# Substitutions in an antibody Fv against a GrxA glutaredoxin

The starting design is an antibody Fv modelled against a GrxA family glutaredoxin from Gammaproteobacteria. All structures and binding outcomes here are computed, not measured.

Target: MQRYTIFGHQACGFCRQAKAVLESKELPFRYVDIHEEGISPADLAATVGKPVSTVPQIFHGEEYVGGYQELMQYLEQAEVA

Starting design: VH: QVQLQESGPGLVKPSETLSLTCTVSGFSLKYQLWHWVRQAPGKGLEWLGVIVHTGSTEYNTPFTSRLTISVDTSKNQFSLKLSSVTAADTAVYYCARSETNYIAHWGQGTLVTVSS VL: EIVLTQSPDFQSVTPKEKVTITCRASQSDIWSVHWYQQKPDQSPKLLIKHSSELESGIPSRFSGSGSGTDFTLTINSLEAEDAATYYCQQGWSTPWTFGQGTKLEIK

Folding the sequences together gives this model.
């Protein structure tokens, strides 16, 4: 089972919501605090493959999911399948 | 054509509860942040709090004991209750929708006056 | 919480001139601010998102820039309709915060 990865920080409301929804669904994830890890916008853009202006930035395994809105859509589509 | 419309009493007595509803049309409540922001007459904008369609909220620190934001997905509405109001709570109240970390759409605003 | 301090608080401006409004953040890791225009008795309107991205339908005379703690809104050739109050906003941290506002008036 592939894990989700959330790039975020502690004062980010959408990051807390993304974490909460994965916890409630008991889906495996890790939370990467960009402040603690010294991750800049440029570092995250390189990982995502395009410019990023916000957090959270969320992956499932190596697949880029996006932010909170994209995660919610992604999880609903996975439930149908 | 997203439209947000605030509704509720324009006059509230001190110590009572201010209650407002935002009706959202042209857009689902899902996958968005829904905000309340206020502006006292002649003053700047003050963010009050936010709700997501699942009912999860975050409030600005001074309001955590007095503010309740709620959602009714069946009516496509979200609401604000602010208890124990004083004259300092007189303001125009806006509901708002955010796309990520900025406000994409503002309601028209409704003035609420707190007066005996 | 993150405090945004705008400068100036007020400016009286001649049409066609360049206007610069600054927004200074109390911390350097917010990545961006967003700018709103509010005319009297109206709701705020989004002008610029993510510091420099012009919102659809906003005239190109508006531009934004900045990073770290210092952000700027520029109106390159002021028009009479630009008389309004301008706010910067951060959505990096909860609570979300706005600058105190900059009022522009036409001379």
């Amino acid at each position: 089972m592939q894990r989700y990865t959330i790039f975020g920080h502690q004062a980010c409301g959408f990051c807390r919501q993304a974490k909460a929804v994965l916890e409630s669904k008991e889906l495996p994830f890790r939370y990467v605090d960009i402040h603690e890890e010294g991750i800049s916008p440029a570092d995250l853009a390189a990982t995502v493959g395009k410019p990023v202006s916000t957090v959270p930035q969320i992956f499932h395994g190596e697949e880029y999911v996006g932010g909170y809105q994209e995660l919610m859509q992604y999880l609903e589509q996975a439930e149908v399948a | 054509q997203v439209q947000l419309q605030e509704s509720g009493p324009g006059l509230v007595k001190p110590s009572e509860t201010l209650s407002l509803t935002c009706t959202v049309s042209g857009f689902s409540l899902k996958y968005q942040l829904w905000h309340w922001v206020r502006q006292a007459p002649g003053k700047g904008l003050e963010w009050l709090g936010v709700i997501v369609h699942t009912g999860s909220t975050e409030y600005n620190t001074p309001f955590t004991s007095r503010l309740t934001i709620s959602v009714d997905t069946s009516k496509n509405q979200f609401s604000l209750k602010l208890s124990s109001v004083t004259a300092a709570d007189t303001a125009v109240y806006y509901c708002a929708r955010s796309e990520t970390n900025y406000i994409a759409h503002w309601g028209q605003g409704t003035l609420v006056t707190v007066s005996s | 919480e993150i405090v945004l301090t705008q400068s100036p608080d007020f400016q009286s401006v001649t049409p066609k001139e360049k206007v610069t409004i600054t927004c200074r953040a109390s911390q350097s890791d917010i990545w961006s601010v967003h700018w709103y225009q509010q005319k009297p008795d109206q709701s705020p309107k989004l002008l610029i998102k993510h510091s420099s991205e012009l919102e659809s339908g906003i005239p190109s005379r508006f531009s934004g820039s900045g990073s770290g703690t210092d952000f700027t809104l520029t109106i390159n050739s002021l028009e009479a309709e630009d008389a309004a109050t301008y706010y910067c906003q951060q959505g990096w941290s909860t609570p979300w915060t706005f600058g105190q506002g900059t009022k522009l008036e036409i001379k």

HC and LC mark the binder's heavy and light chains; unprefixed residues belong to the target. Numbering is sequential along each chain.

HC Y31 lies against Q69, M72, Q73 and E76, hydrogen-bonding to E76, which also forms a salt bridge with HC K30. HC L33 meets F14, HC S56 hydrogen-bonds to Q17, and HC E58 pairs with R16. LC W31 covers a patch including P41, S53 and V55, LC W92 rests against H9 and H35, and LC T94 bonds backbone to backbone with A11. This design is the first baseline.

## HC L33K and T100E

HC L33K with T100E produces tighter predicted binding than the baseline. The lysine keeps leucine's contact with F14, plausibly through its hydrocarbon stem, while the longer glutamate settles against T54, which threonine only grazed. Their contributions cannot be separated, and both carry forward.

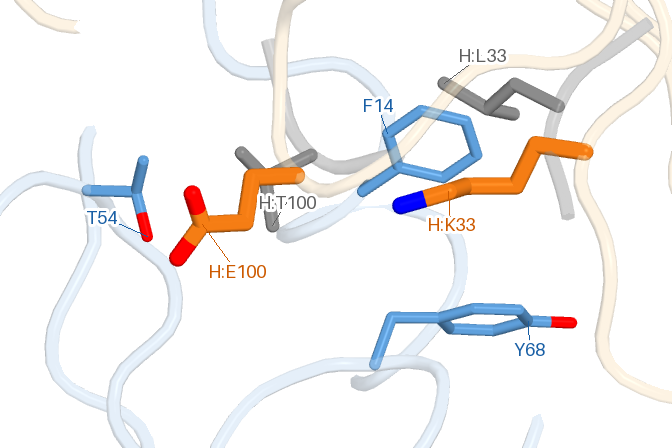
HC L33K and T100E near F14, T54 and Y68, with old side chains gray, new ones orange and target residues blue. Throughout, dashed lines are the polar contacts of just the one model drawn; the description keeps to bonds found in a majority of the models.

## HC Y31R and E58T, LC D29R

The variant with HC Y31R, HC E58T and LC D29R loses much of its predicted affinity. HC R31 hydrogen-bonds to Q73 but gives up tyrosine's packing along the helix, and the salt bridges to R16 and E76 disappear. LC R29 touches H35 without the earlier hydrogen bond. New contacts with F14, Q17 and Q69 apparently cannot compensate, and the baseline stands.

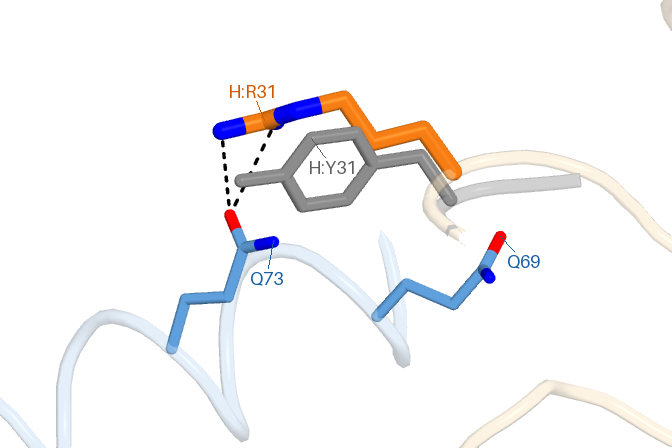
HC Y31R near Q69 and Q73, with the old binder laid onto the new pose.

## HC K30T, V50I and N101S

Once HC K30T, V50I and N101S are made, the binder is expected to grip more loosely than the baseline. Isoleucine makes fuller contact with F14, but threonine drops the E76 salt bridge and serine scarcely reaches T54. The losses may outweigh the added packing; nothing is kept.

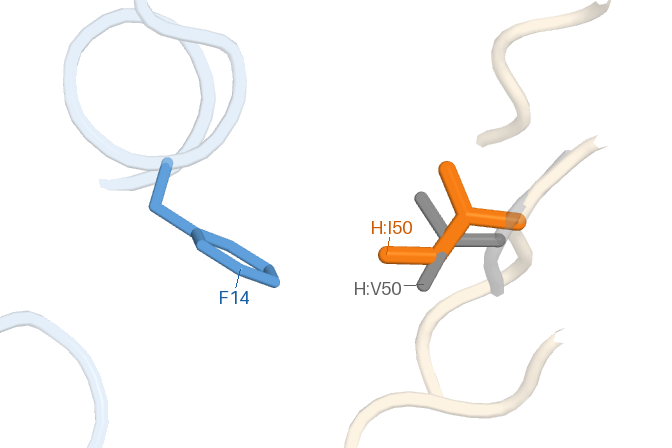
HC V50I beside F14.

## HC W34L, LC W92Y

HC W34L with LC W92Y gives tighter modelled binding. The tyrosine gives up contact with I34 and V55, keeps the backbone bond to H9, and moves the side-chain hydrogen bond from H9 to H35. HC position 34 has no stable target contact before or after, so any effect there is probably indirect. Nearby, HC Y31 and HC K33 gain bonds to Q69. Both substitutions join the baseline.

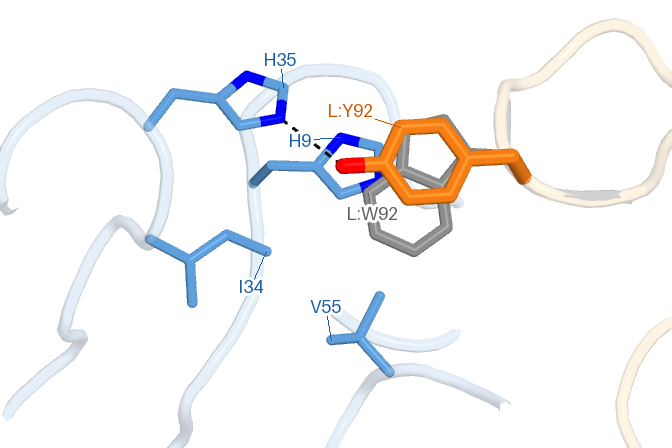
LC W92Y among H9, I34, H35 and V55.

## HC S56N, LC D29Y and T94N

The variant combining HC S56N, LC D29Y and LC T94N gains predicted affinity. HC N56 adds packing to the hydrogen bond with Q17, and LC Y29 lies against H35, which aspartate only brushed. LC N94 retains the A11 backbone bond but loses a bond to G13. Fuller coverage of Q17 and H35 may explain the gain. All three carry forward.

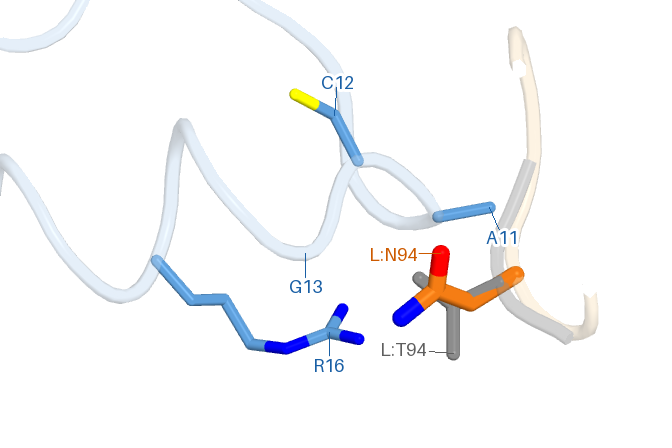
LC T94N near A11, C12, G13 and R16.

## HC K33F, LC Y92T

With HC K33F and LC Y92T, the predicted grip is far looser. Phenylalanine spreads from F14 onto Y68 and Q69, but threonine only touches H9, losing H35 and the hydrogen bonds to both histidines. The missing tyrosine is a plausible cause, though it is not isolated. The baseline is unchanged.

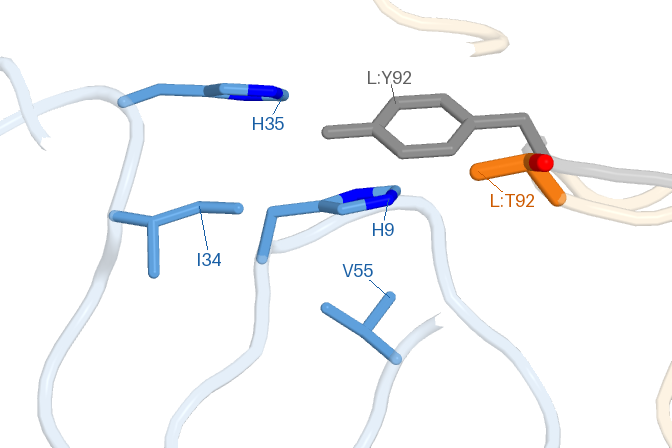
LC Y92T among H9, I34, H35 and V55.

## HC V50I, LC N94S

HC V50I with LC N94S produces looser computed binding and is dropped. The positions keep their respective contacts with F14 and A11, so direct contacts explain little. The cost may lie nearby, where HC V52 leaves F14 and HC E58 loses G13 and Q17.

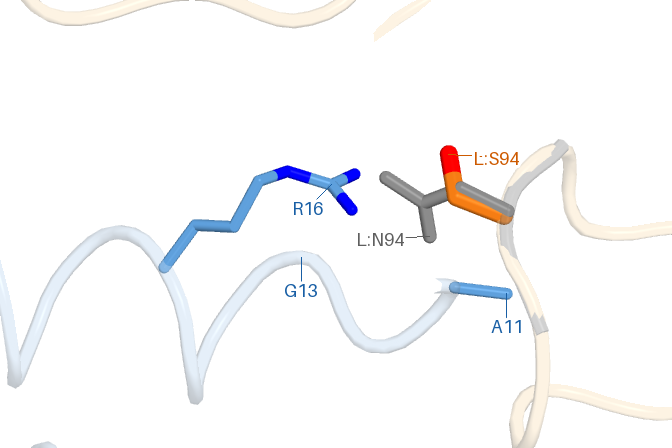
LC N94S near A11, G13 and R16.

## HC Y31R, LC Y92P

The HC Y31R and LC Y92P variant suffers a large loss of predicted affinity and is discarded. It removes the tyrosines that engage the M72–E76 stretch and the H9/H35 pair, and proline also constrains the backbone. The binder cannot be placed reliably, so its new contacts are unknown.

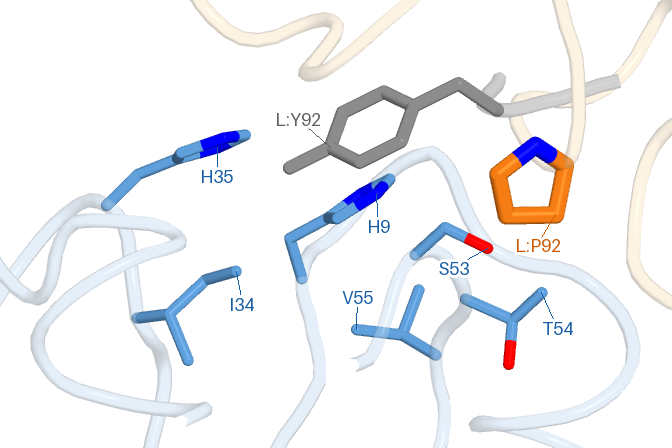
LC Y92P with H9, I34, H35 and V55.

## HC N56L, LC Y29E

Once HC N56L and LC Y29E are made, the binder is predicted to hold more loosely. Leucine still meets Q17, but its side chain cannot hydrogen-bond, and HC E58 also loses its bond to Q17. The new glutamate hardly reaches H35. Either substitution could be responsible, and neither is kept.

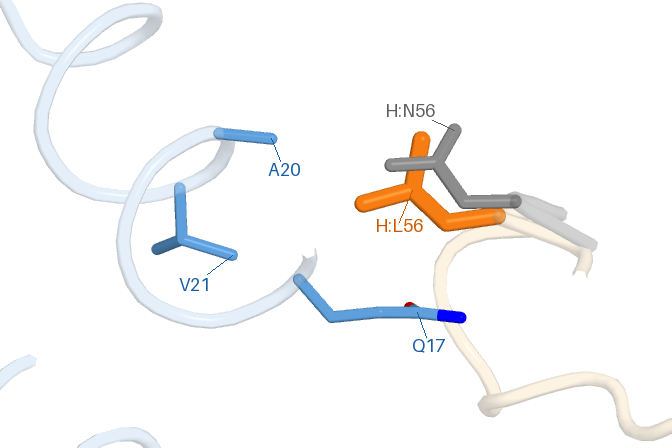
HC N56L near Q17, A20 and V21.

## HC K33F, N56S and N101H

HC K33F, N56S and N101H together give predicted binding about equal to the baseline, which stays. Phenylalanine adds contact with Y68 and Q69, while histidine leans on T54 and bonds to the V55 backbone. Serine keeps the Q17 bond without the packing, and HC E100 comes near the like-charged E70. Gains and costs may cancel.

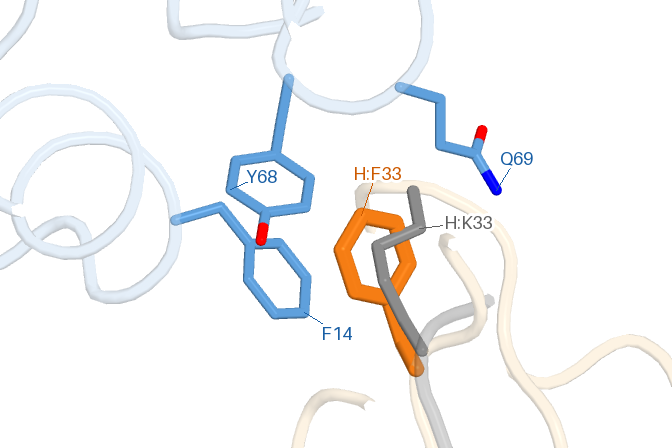
HC K33F beside F14, Y68 and Q69.

## HC E58W and N101Y, LC Y92Q

The variant carrying HC E58W, HC N101Y and LC Y92Q loses predicted affinity sharply. It removes the charge that pairs with R16 and the ring against H9 and H35, while adding bulk near T54. The modelled pose is too uncertain to assign new contacts. The baseline stands.

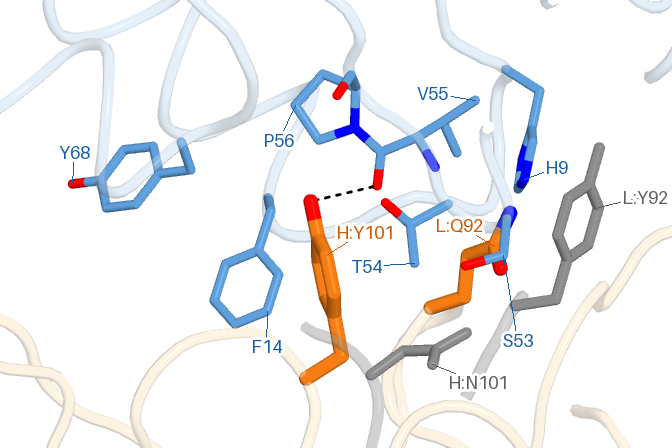
LC Y92Q and HC N101Y with H9, F14, T54, V55 and Y68.

## HC Y31F, LC Y92A

With HC Y31F and LC Y92A in place, the expected grip is looser. Phenylalanine preserves the helix packing but lacks the hydroxyl that bonds to E76. Alanine retains only the backbone bond to H9. Both losses could contribute, and neither substitution carries forward.

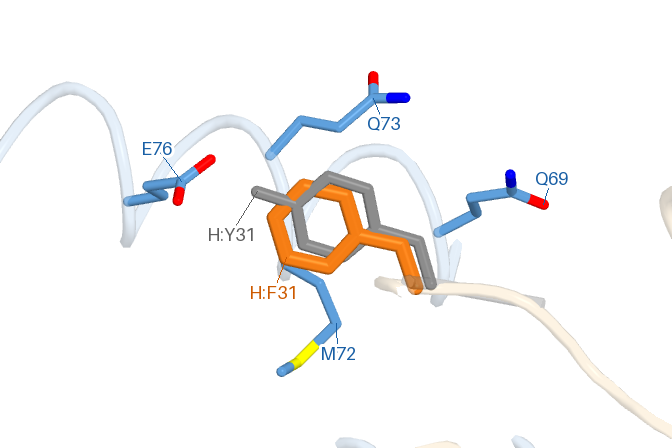
HC Y31F against Q69, M72, Q73 and E76.

## HC Q32D, LC S93D

HC Q32D with LC S93D produces tighter predicted binding. LC D93 rests against A11, which serine only skimmed, while HC position 32 remains at the fringe of Q69. New hydrogen bonds join HC H53 to Y68 and HC N101 to T54, so the benefit may be partly indirect. Both substitutions enter the baseline.

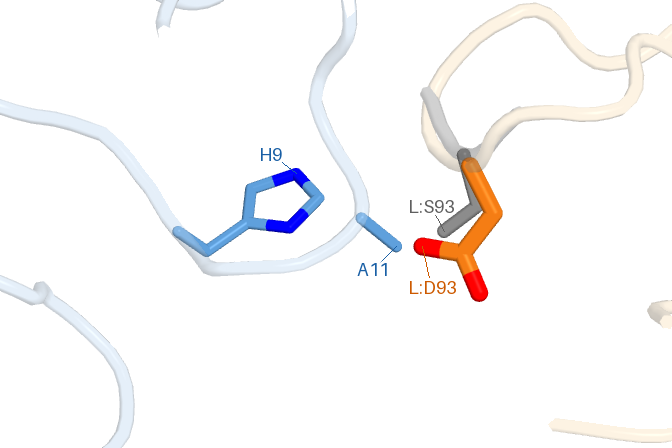
LC S93D beside H9 and A11.

## HC N56R, LC D93G

The HC N56R and LC D93G variant loses a great deal of computed affinity and is set aside. Arginine keeps the Q17 contacts and reaches A20, but glycine nearly releases A11, and the bonds from HC H53 and HC N101 vanish. Added loop flexibility from glycine might also contribute.

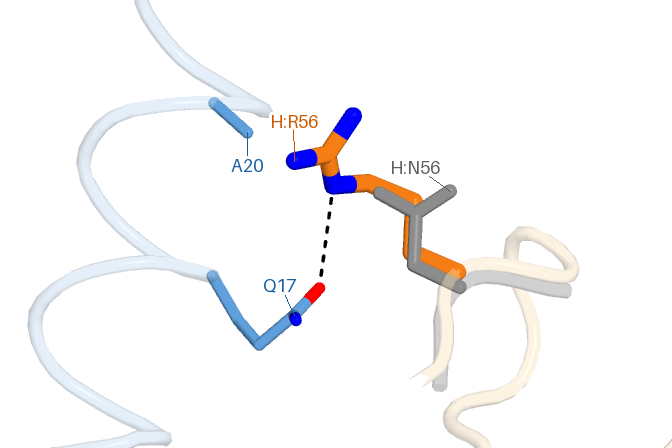
HC N56R near Q17 and A20.

## HC S98T, LC N94D

Once HC S98T and LC N94D are made, the binder is predicted to grip far more loosely. Aspartate keeps the A11 bond and adds a G13 hydrogen bond and an R16 salt bridge. Threonine loses only marginal contacts with F14 and Q69, though bonds to Q17, T54 and Q69 disappear elsewhere. These contacts do not readily explain so large a drop. The baseline stays.

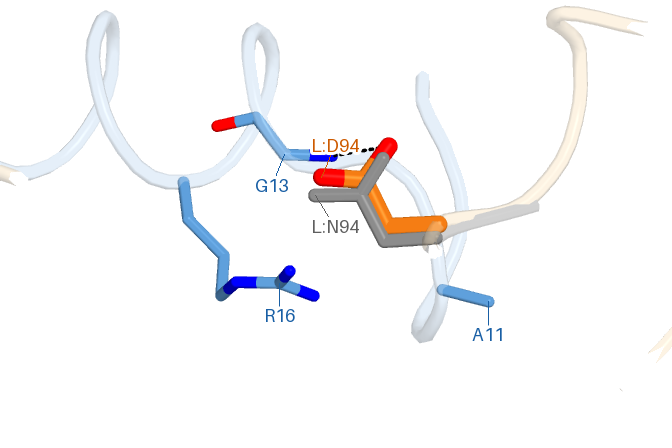
LC N94D near A11, G13 and R16.

## HC Y31H, LC W96Y

HC Y31H with LC W96Y yields looser modelled binding and is not kept. Histidine retains the bonds to Q69 and E76 but loses packing against E76, and the new tyrosine barely reaches F14. The smaller rings may cover these surfaces less well; bonds to T54, Y68 and Q69 also lapse elsewhere.

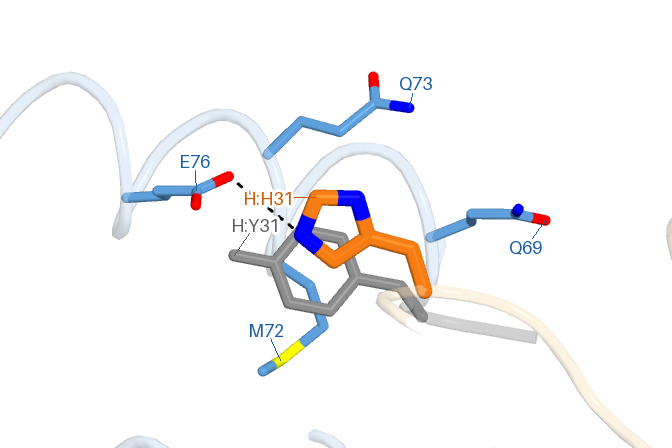
HC Y31H against Q69, M72, Q73 and E76.

## The final design

The best design carries HC Q32D, L33K, W34L, S56N and T100E, with LC D29Y, W92Y, S93D and T94N. It is predicted to bind far more tightly than the start, with a confidently modelled interface.

Final design: VH: QVQLQESGPGLVKPSETLSLTCTVSGFSLKYDKLHWVRQAPGKGLEWLGVIVHTGNTEYNTPFTSRLTISVDTSKNQFSLKLSSVTAADTAVYYCARSEENYIAHWGQGTLVTVSS VL: EIVLTQSPDFQSVTPKEKVTITCRASQSYIWSVHWYQQKPDQSPKLLIKHSSELESGIPSRFSGSGSGTDFTLTINSLEAEDAATYYCQQGYDNPWTFGQGTKLEIK

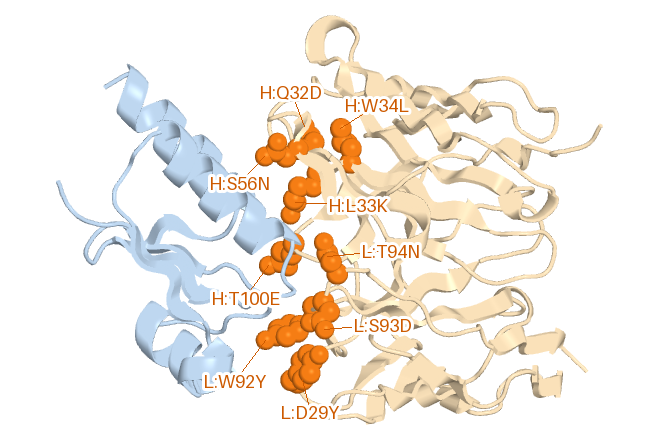
The final complex, with the target pale blue, the binder pale orange and side chains that differ from the start as orange spheres.

## What the target wants

The predictions favor aromatic side chains that also hydrogen-bond: HC Y31 on the M72–E76 stretch and LC Y92 at H9 and H35. Further packing comes from LC Y29 at H35, LC W31 on the V52–V55 loop, and HC K33, HC V50, HC V52 and LC W96 around F14.

Around these, the favored design pairs HC K30 with E76 and HC E58 with R16, and offers Q17 an amide at HC N56. HC E100 and HC N101 meet T54, while LC D93 and the LC N94 backbone hold A11.

Because substitutions come in groups, each preference is an inference. The predictions argue against replacing HC Y31, removing the aromatic ring at LC position 92, enlarging HC V50 to isoleucine, or giving up either salt bridge. They also caution against judging a substitution by its new contacts alone, since even an added salt bridge can accompany a large overall loss.